Interviewer: The target is the Pseudomonas HTH-type transcriptional activator RhaR: MAQFQQSAARAPVTETKKNTGGLTPWRESLVKQLILDRLGEPLEVTELAQACALSRSHFSRAFKCSTGLSPQDWIRHQRIARAKQLIRTTDLTLTQISLECGFCDQAHFCHNFTRSEGINPFAWRCQTLRALPRTNL

The starting antibody Fv, with heavy (HC) and light (LC) chains each numbered sequentially, is: VH: EVQLVQSGAEVKKPGSSVKVSCKASGYTFTSGPISWVRQAPGQGLEWMGEIIPVVDTAYYAQKFQGRVTITADESTSTAYMELSSLRSEDTAVYYCARDDPEKESFDYWGQGTLVTVSS VL: NFMLTQPHSVSESPGKTVTISCTRSSGSIGDDYVQWYQQRPGSAPTTVIYRDSNRPSGVPDRFSGSIDSSSNSASLTISGLKTEDEADYYCQSWDSSTLSHVFGGGTKLTVL

In silico complex, binder last:
Amino acid sequence: MAQFQQSAARAPVTETKKNTGGLTPWRESLVKQLILDRLGEPLEVTELAQACALSRSHFSRAFKCSTGLSPQDWIRHQRIARAKQLIRTTDLTLTQISLECGFCDQAHFCHNFTRSEGINPFAWRCQTLRALPRTNL
Amino acid sequence: EVQLVQSGAEVKKPGSSVKVSCKASGYTFTSGPISWVRQAPGQGLEWMGEIIPVVDTAYYAQKFQGRVTITADESTSTAYMELSSLRSEDTAVYYCARDDPEKESFDYWGQGTLVTVSS
Amino acid sequence: NFMLTQPHSVSESPGKTVTISCTRSSGSIGDDYVQWYQQRPGSAPTTVIYRDSNRPSGVPDRFSGSIDSSSNSASLTISGLKTEDEADYYCQSWDSSTLSHVFGGGTKLTVL
């Protein structure tokens, strides 16, 4: 079988669709889609838990069991992935990208992006667009 | 105890719309989705879609996409299903249902609402 | 985006055993839990099996559910049939790719 790299935006494959301690396939698929549909908006972990008919603490533990990440960390990873896509494909300012991806302001966005990628989003954009002419003034 | 009480039977003409209500009690209304399931005479159960009241988000079966709208009013603990452009094959009993949170199965059903579409 | 196929009807004598199949058309039957519902005329369905093989309180142990990965199907088995078991039976599962609940076509059980 060929070695396969996980495709972009693909949720991690859970080997145990019926595993104990995690979210059931129903709850996992529903909550992931809710997060993706609402990335640009405020989204409370309590609301996600209610959508699954679970307490907040039960939901958080089960989500981490199923995905390997807390709900907040998973949301943040998806927001950064969307930001990287917007940086590559649009001329939006960092302020516009920050709001589009659901960060409360540009400073919060830059902090989280840097923690995730190791460099700030402005530098990351420049690195991605390395075709700029050398003779610029 | 959990109860789902639906609006009464309706007779509709082809091309019109119907809106069925489902009033929930005995649990926290924003806790989990409410589904709509229909059953034509002599036929099986058919899932139409669901509303997730806490985030006011609905998902629909592909067959009904574009014709069905499912909503919720948290202040009255009531879910609604509206089906437009009615045809004779939409004659059915329409149920609202909610998952049992522990079993993750539809153990909470409304009494059903007969919608008859005829000229 | 899958279908669940059940036989249209089955019949058997009181005291005997019947098995109702539920075959998934694409993907694996093991991808999501299977539920079984009993529906008597004029009534909403009630659960007889949830999460493949569990019985709700009050459902007799002569009702059992199972999964067969090789035939890509679930089965409801009712032993010691009683006339009160005469009803329509539906399987149901979740389709994660379409965020949809899928019902089988239903099976009318007649107890002769």
């Amino acid at each position: 079988m060929a070695q396969f790299q996980q495709s972009a935006a693909r949720a991690p494959v859970t080997e145990t669709k019926k595993n104990t301690g995690g979210l059931t396939p129903w709850r996992e698929s529903l909550v992931k889609q809710l997060i993706l549909d609402r990335l640009g908006e405020p989204l409370e972990v309590t609301e996600l838990a209610q959508a699954c008919a679970l307490s907040r603490s039960h939901f958080s533990r089960a989500f981490k069991c199923s995905t390997g990440l807390s709900p907040q960390d998973w949301i943040r990873h998806q927001r950064i992935a969307r930001a990287k896509q917007l940086i590559r494909t649009t001329d939006l300012t960092l302020t516009q990208i920050s709001l589009e991806c659901g960060f409360c302001d540009q400073a919060h966005f830059c902090h989280n992006f840097t923690r995730s990628e190791g460099i700030n989003p402005f530098a990351w954009r420049c690195q991605t667009l390395r075709a700029l002419p050398r003779t610029n003034l | 105890e959990v109860q789902l009480v639906q609006s009464g039977a309706e007779v509709k003409k082809p091309g019109s719309s119907v809106k069925v209500s489902c009033k929930a009690s005995g649990y926290t209304f924003t806790s989990g989705p409410i589904s709509w399931v229909r059953q034509a005479p002599g036929q099986g159960l058919e899932w139409m879609g669901e509303i997730i009241p806490v985030v006011d988000t609905a998902y629909y079966a592909q067959k009904f996409q574009g014709r069905v709208t499912i909503t919720a009013d948290e202040s009255t603990s009531t879910a609604y299903m509206e089906l437009s452009s009615l045809r004779s094959e939409d004659t059915a009993v329409y149920y609202c249902a909610r998952d049992d949170p522990e079993k993750e199965s539809f153990d909470y059903w409304g009494q059903g609402t007969l919608v008859t579409v005829s000229s | 985006n899958f279908m669940l196929t059940q036989p249209h009807s089955v019949s058997e004598s009181p005291g005997k055993t019947v098995t109702i199949s539920c075959t998934r058309s694409s993907g694996s039957i093991g991808d999501d839990y299977v539920q079984w519902y009993q529906q008597r005329p004029g009534s909403a369905p009630t659960t007889v099996i949830y999460r493949d093989s569990n019985r709700p309180s009050g459902v007799p142990d002569r009702f059992s559910g199972s999964i067969d990965s090789s035939s890509n199907s679930a089965s409801l088995t009712i032993s010691g049939l009683k006339t009160e078991d005469e009803a329509d039976y539906y399987c149901q599962s979740w389709d994660s790719s379409t965020l949809s609940h899928v019902f089988g076509g239903g099976t009318k059980l007649t107890v002769l």

Designer: All structures and binding effects here are predicted by computation, not measured.

Interviewer: The first trial changes LC Y to Q at position 33 and W to L at position 94. What happens?

Designer: LC Y33 rests against target K18, T24 and P25, while LC W94 meets target W26 and hydrogen-bonds to S29. The pair ranks far worse, with no reliable pose. Losing two aromatic rings probably removes important packing.

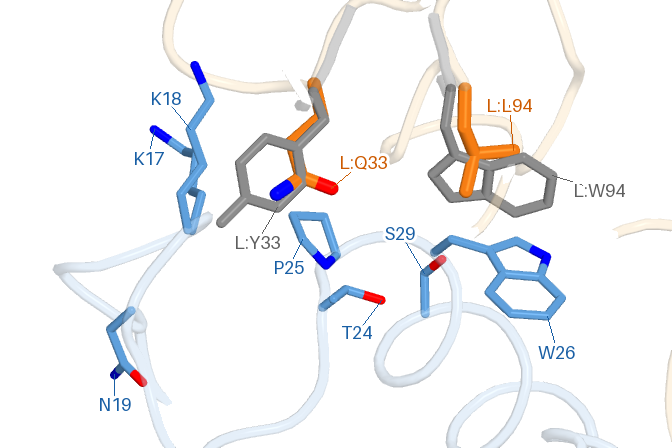
LC Y to Q at position 33 and W to L at position 94 are overlaid on the earlier pose, with old side chains gray, new ones orange and target residues, including P25 and W26, blue. In every panel, a dashed line is a polar contact in that particular model; the discussion ignores those that don't recur across predictions.

Interviewer: What about HC D to A at position 107 with LC D to N at position 32?

Designer: HC D107 has no stable target contact; LC D32 lies against target P25. The predicted loss is large. No dependable pose emerges, so contacts cannot explain it.

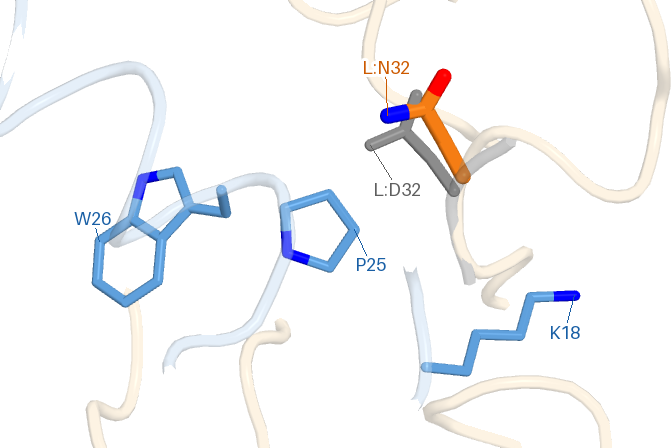
LC D to N at position 32 is overlaid near target K18, P25 and W26.

Interviewer: And LC W to N at position 94 with H to F at position 101?

Designer: LC W94 contacts target W26 and S29, and LC H101 grazes W26. The calculation strongly disfavors this pair and cannot place it confidently. Small, polar asparagine may cover target W26 poorly.

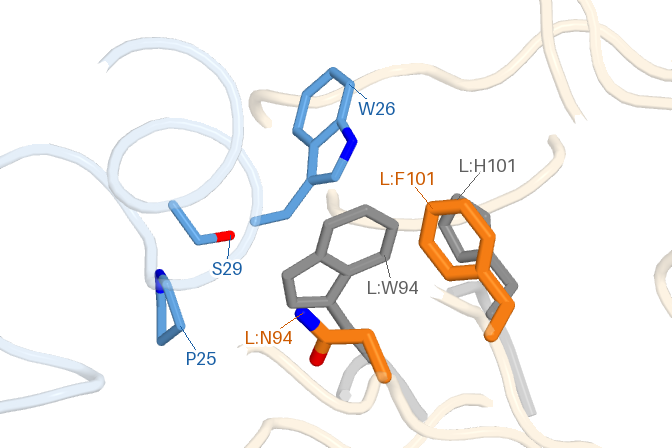
LC W to N at position 94 and H to F at position 101 are overlaid near target W26 and S29.

Interviewer: How does HC T to N at position 30 fare with LC H to Y at position 101?

Designer: HC T30 hydrogen-bonds to target Q50; LC H101 skims target W26. This ranks far worse, without a trustworthy pose. A broken hydrogen bond or crowding by the larger ring could be responsible.

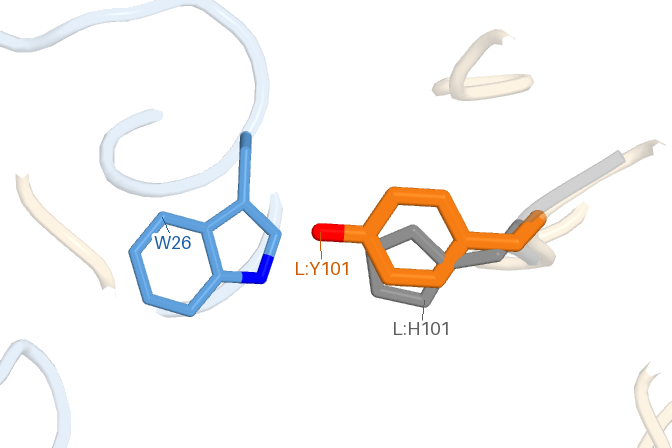
LC H to Y at position 101 is overlaid beside target W26.

Interviewer: Take HC V to I at position 55 with LC Y to A at position 33.

Designer: HC V55 touches target L34 and R38, with a backbone hydrogen bond to R38. LC Y33 covers target K18, T24 and P25. The predicted effect is strongly negative, and placement is uncertain. Alanine presumably cannot replace the ring's surface, though isoleucine may also hurt.

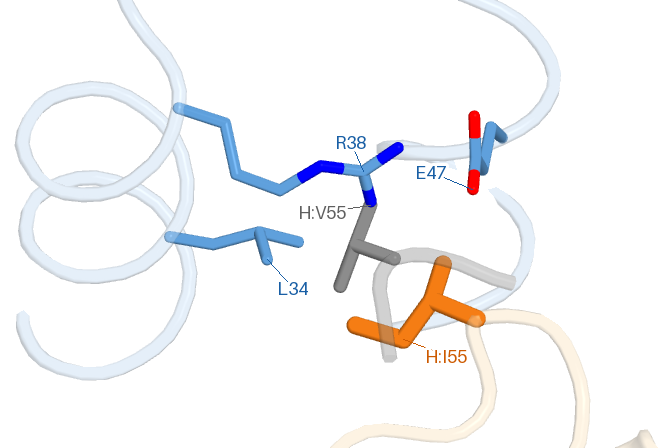
HC V to I at position 55 appears with target L34, R38 and E47.

Interviewer: What of LC D to M at position 32 with Y to Q at position 33?

Designer: Both original residues touch target P25, and the tyrosine also reaches K18 and T24. The variant is far inferior by the score, with no convincing pose. Flexible side chains may fit this patch poorly.

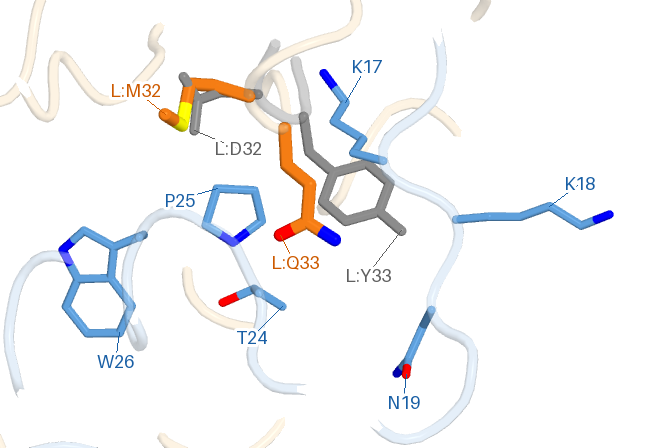
LC D to M at position 32 and Y to Q at position 33 appear with target K18, T24 and P25.

Interviewer: And LC D to Q at position 32 with Y to K at position 33?

Designer: The same contacts are at stake. This brings a large predicted loss and an unresolved pose. Lysine beside target K18 might add charge repulsion to the loss of the ring.

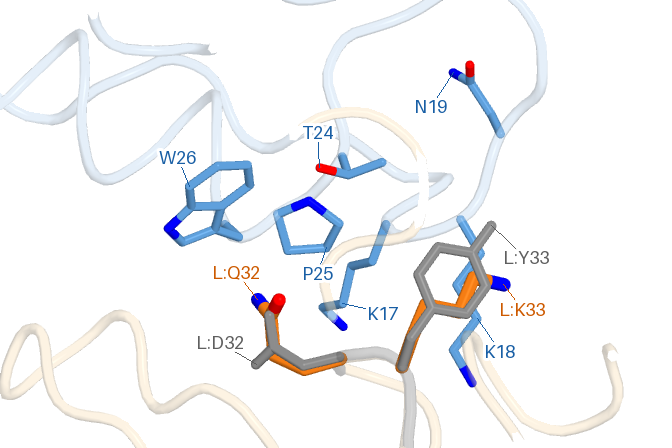
LC D to Q at position 32 and Y to K at position 33 are overlaid near target K18, T24 and P25.

Interviewer: What about HC S to N at position 31 with LC G to D at position 30?

Designer: HC S31 brushes target Q50 and A53; LC G30 brushes target K17 and K18. The pair ranks better and becomes the running best. HC N31 now packs against target A53, while LC D30 only grazes target K18. Added packing or attraction to the lysine could account for it.

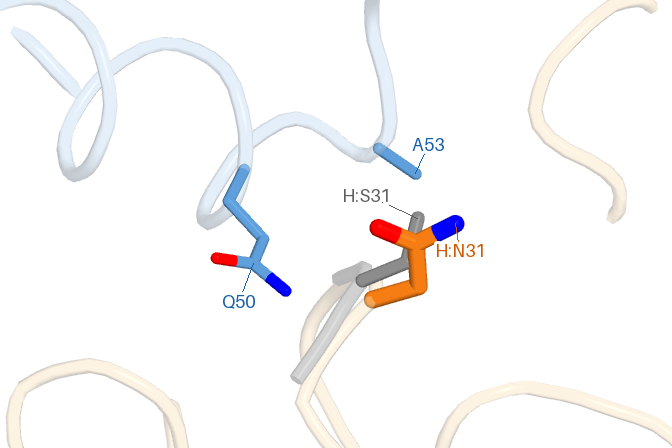
HC S to N at position 31 appears with target Q50 and A53.

Interviewer: On that design, what does LC W to Y at position 94 do with H to R at position 101?

Designer: Here LC W94 contacts target P25, W26 and S29, hydrogen-bonding to S29. LC H101 touches and hydrogen-bonds to target W26. The predicted effect is positive, so both replacements carry forward. LC Y94 still meets target W26, LC R101 skims it, and LC D32 gains a hydrogen bond to its backbone. An aromatic ring seems sufficient at LC 94, but several contacts disappear, including LC D31's salt bridge to target K17, so the gain has no clear explanation.

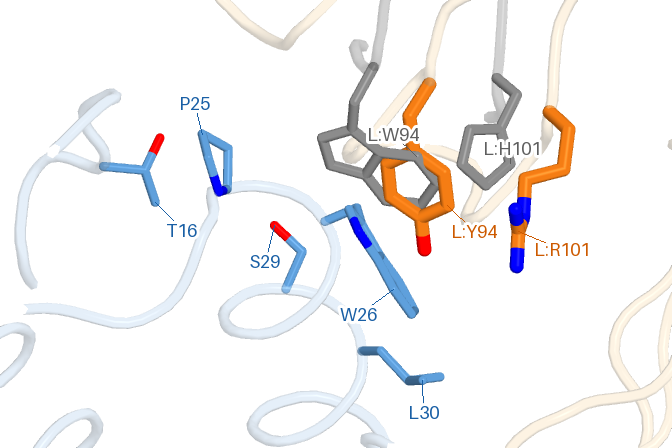
LC W to Y at position 94 and H to R at position 101 appear with target P25, W26 and S29.

Interviewer: Consider HC V to I at position 55 with LC D to N at position 32.

Designer: HC V55 contacts target L34, R38 and E47; LC D32 meets target P25 and the W26 backbone. This ranks far worse than the running best, lacking a reliable pose. Both replacements are conservative, suggesting that exact size or charge matters at one site at least.

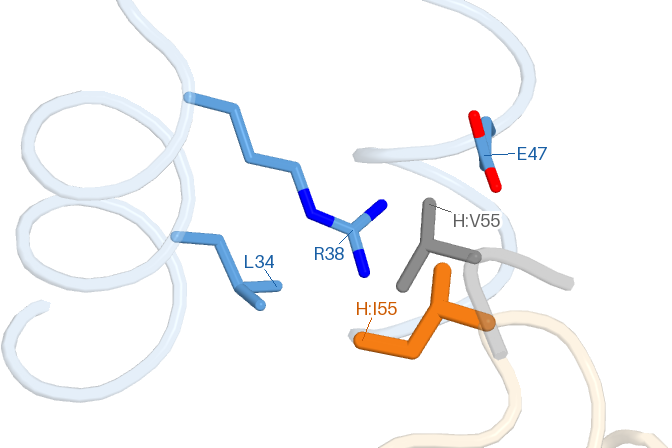
HC V to I at position 55 is shown among target L34, R38 and E47.

Interviewer: What about LC S to W at position 97 with L to R at position 99?

Designer: LC S97 makes no lasting contact; LC L99 lies against target S29 and Q33. The pair is heavily disfavored by the calculation. LC W97 finds no steady partner, LC R99 meets target L30 and Q33, and HC E104 loses its salt bridge to target R27, which may outweigh the contacts gained.

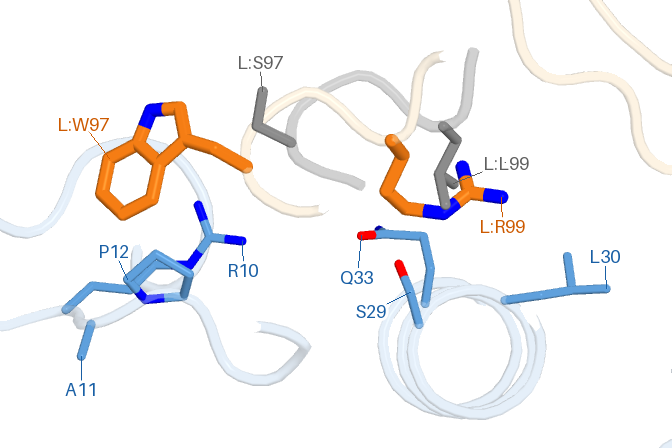
LC S to W at position 97 and L to R at position 99 appear with target S29, L30 and Q33.

Interviewer: And HC N to S at position 31 with E to D at position 104?

Designer: HC N31 touches target A53. HC E104 hydrogen-bonds to target T24 and W26 and forms that R27 salt bridge. A large predicted loss follows, with no settled pose. Aspartate keeps the charge but may be too short, and restoring serine may also cost something.

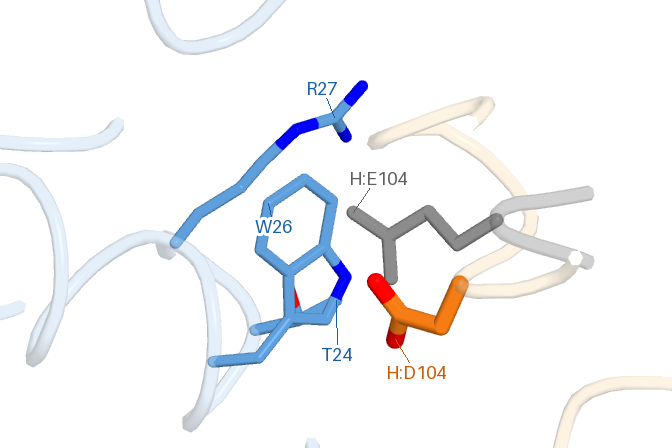
HC E to D at position 104 is overlaid near target T24, W26 and R27.

Interviewer: Suppose HC N to S at position 31 comes with T to K at position 57.

Designer: HC N31 meets target A53, and HC T57 meets target L34. The result is far inferior by the score. HC S31 merely brushes target Q50 and A53, as HC K57 does L34 and D37. Looser packing is a plausible cause.

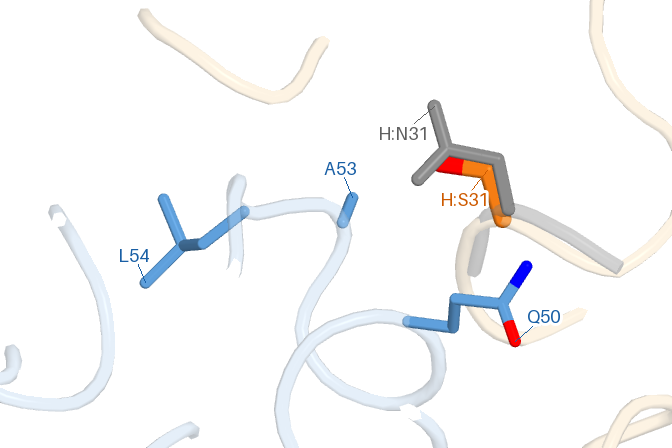
HC N to S at position 31 appears with target Q50, A53 and L54.

Interviewer: How about LC L to V at position 99 with R to K at position 101?

Designer: LC L99 contacts target S29 and Q33; LC R101 grazes target W26. The predicted effect is sharply negative, and the pose is doubtful. Both new side chains are shorter, so reach may matter.

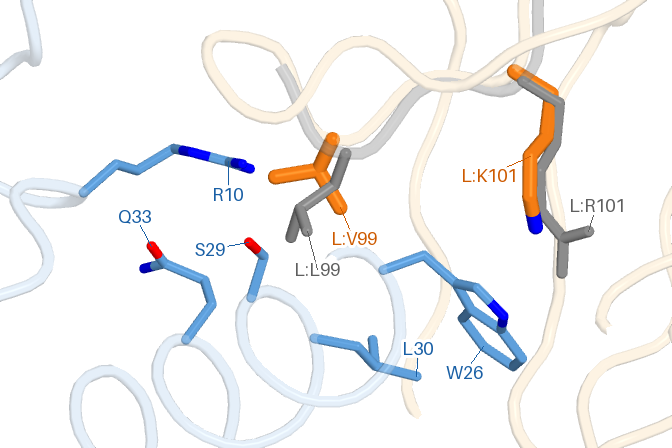
LC L to V at position 99 and R to K at position 101 are overlaid near target W26, S29 and Q33.

Interviewer: What about HC D to L at position 99 with K to Y at position 103?

Designer: HC D99 only skims target W26, and HC K103 has no regular contact. This gives a predicted gain and becomes the running best. HC L99 and LC R101 now pack against target W26, and HC T57 hydrogen-bonds to target R38, although HC V55 and Y59 lose some packing. Leucine probably suits the tryptophan ring better than a carboxylate does. HC Y103 has no steady contact, but an indirect contribution remains possible.

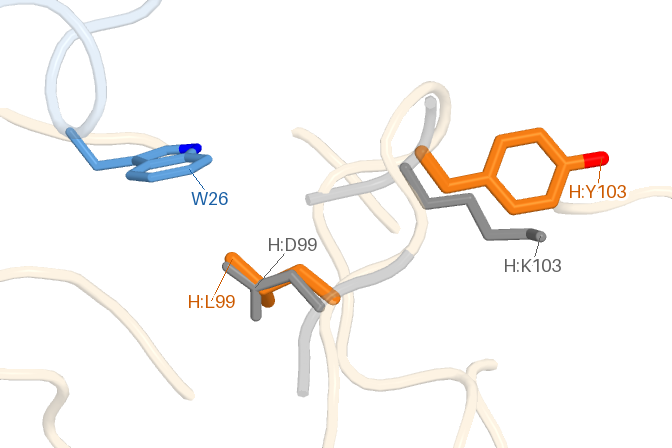
HC D to L at position 99 and K to Y at position 103 appear with target W26.

Interviewer: And HC P to L at position 33 with T to Y at position 57?

Designer: HC P33 touches target W26; HC T57 contacts target L34 and R38. The pair ranks worse. HC L33 retains the W26 contact, and HC Y57 spreads across target L30, L34, D37 and R38, hydrogen-bonding to D37. However, the binder shifts, and HC T30 and G32 lose their hydrogen bonds to target Q50, perhaps the greater cost.

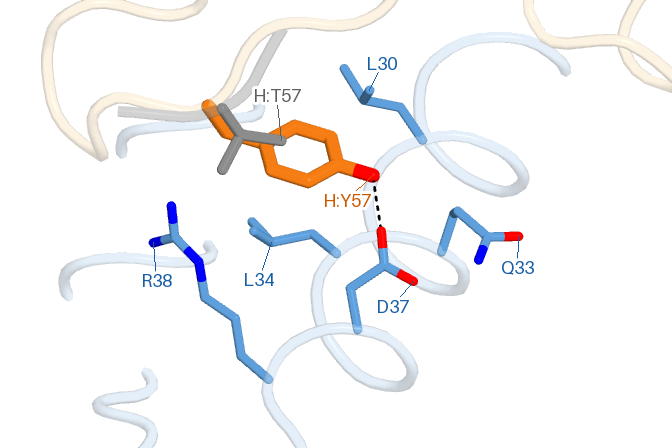
HC T to Y at position 57 appears near target L34, D37 and R38, with the old binder overlaid on the new pose.

Interviewer: What of HC N to F at position 31 with LC D to R at position 32?

Designer: HC N31 now lightly touches target Q50 and A53. LC D32 meets target P25 and makes a backbone hydrogen bond to K18. The calculation strongly disfavors the pair, yielding no credible pose. Arginine might repel target K18, or phenylalanine might be too bulky.

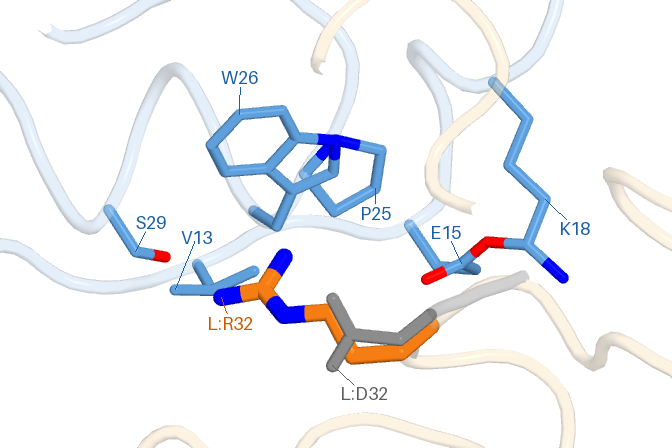
LC D to R at position 32 is overlaid near target K18, P25 and W26.

Interviewer: Which design is best overall?

Designer: The one carrying HC N31, L99 and Y103 with LC D30, Y94 and R101. It ranks far better than the start and has a confidently predicted interface: VH: EVQLVQSGAEVKKPGSSVKVSCKASGYTFTNGPISWVRQAPGQGLEWMGEIIPVVDTAYYAQKFQGRVTITADESTSTAYMELSSLRSEDTAVYYCARLDPEYESFDYWGQGTLVTVSS VL: NFMLTQPHSVSESPGKTVTISCTRSSGSIDDDYVQWYQQRPGSAPTTVIYRDSNRPSGVPDRFSGSIDSSSNSASLTISGLKTEDEADYYCQSYDSSTLSRVFGGGTKLTVL

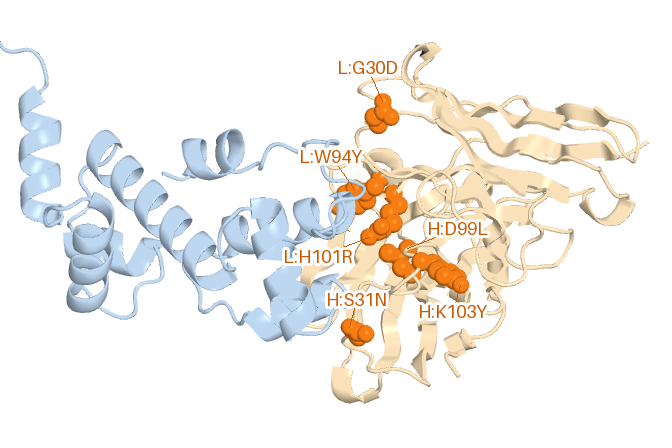
The whole final complex shows the target pale blue, the binder pale orange and the replaced side chains as orange spheres.

Interviewer: What does this target want from a binder?

Designer: The predictions favor surrounding target W26 with nonpolar HC P33 and L99, aromatic LC Y94 and long LC R101. They favor glutamate's reach and charge at HC 104 for target T24 and R27, and aromatic LC Y33 with acidic LC D32 and D52 around target K18 and P25.

Along the target's helices, they favor hydrophobic packing from HC I52, V54, V55 and Y59 and LC L99, plus hydrogen bonds from small HC T30 and G32 to target Q50 and from HC T57 to target R38.

They argue against removing the rings at LC 33 and 94, replacing LC D32, shortening HC E104 or LC L99, and enlarging HC V55 or T57. Since every replacement comes paired with another, these individual preferences remain inferences.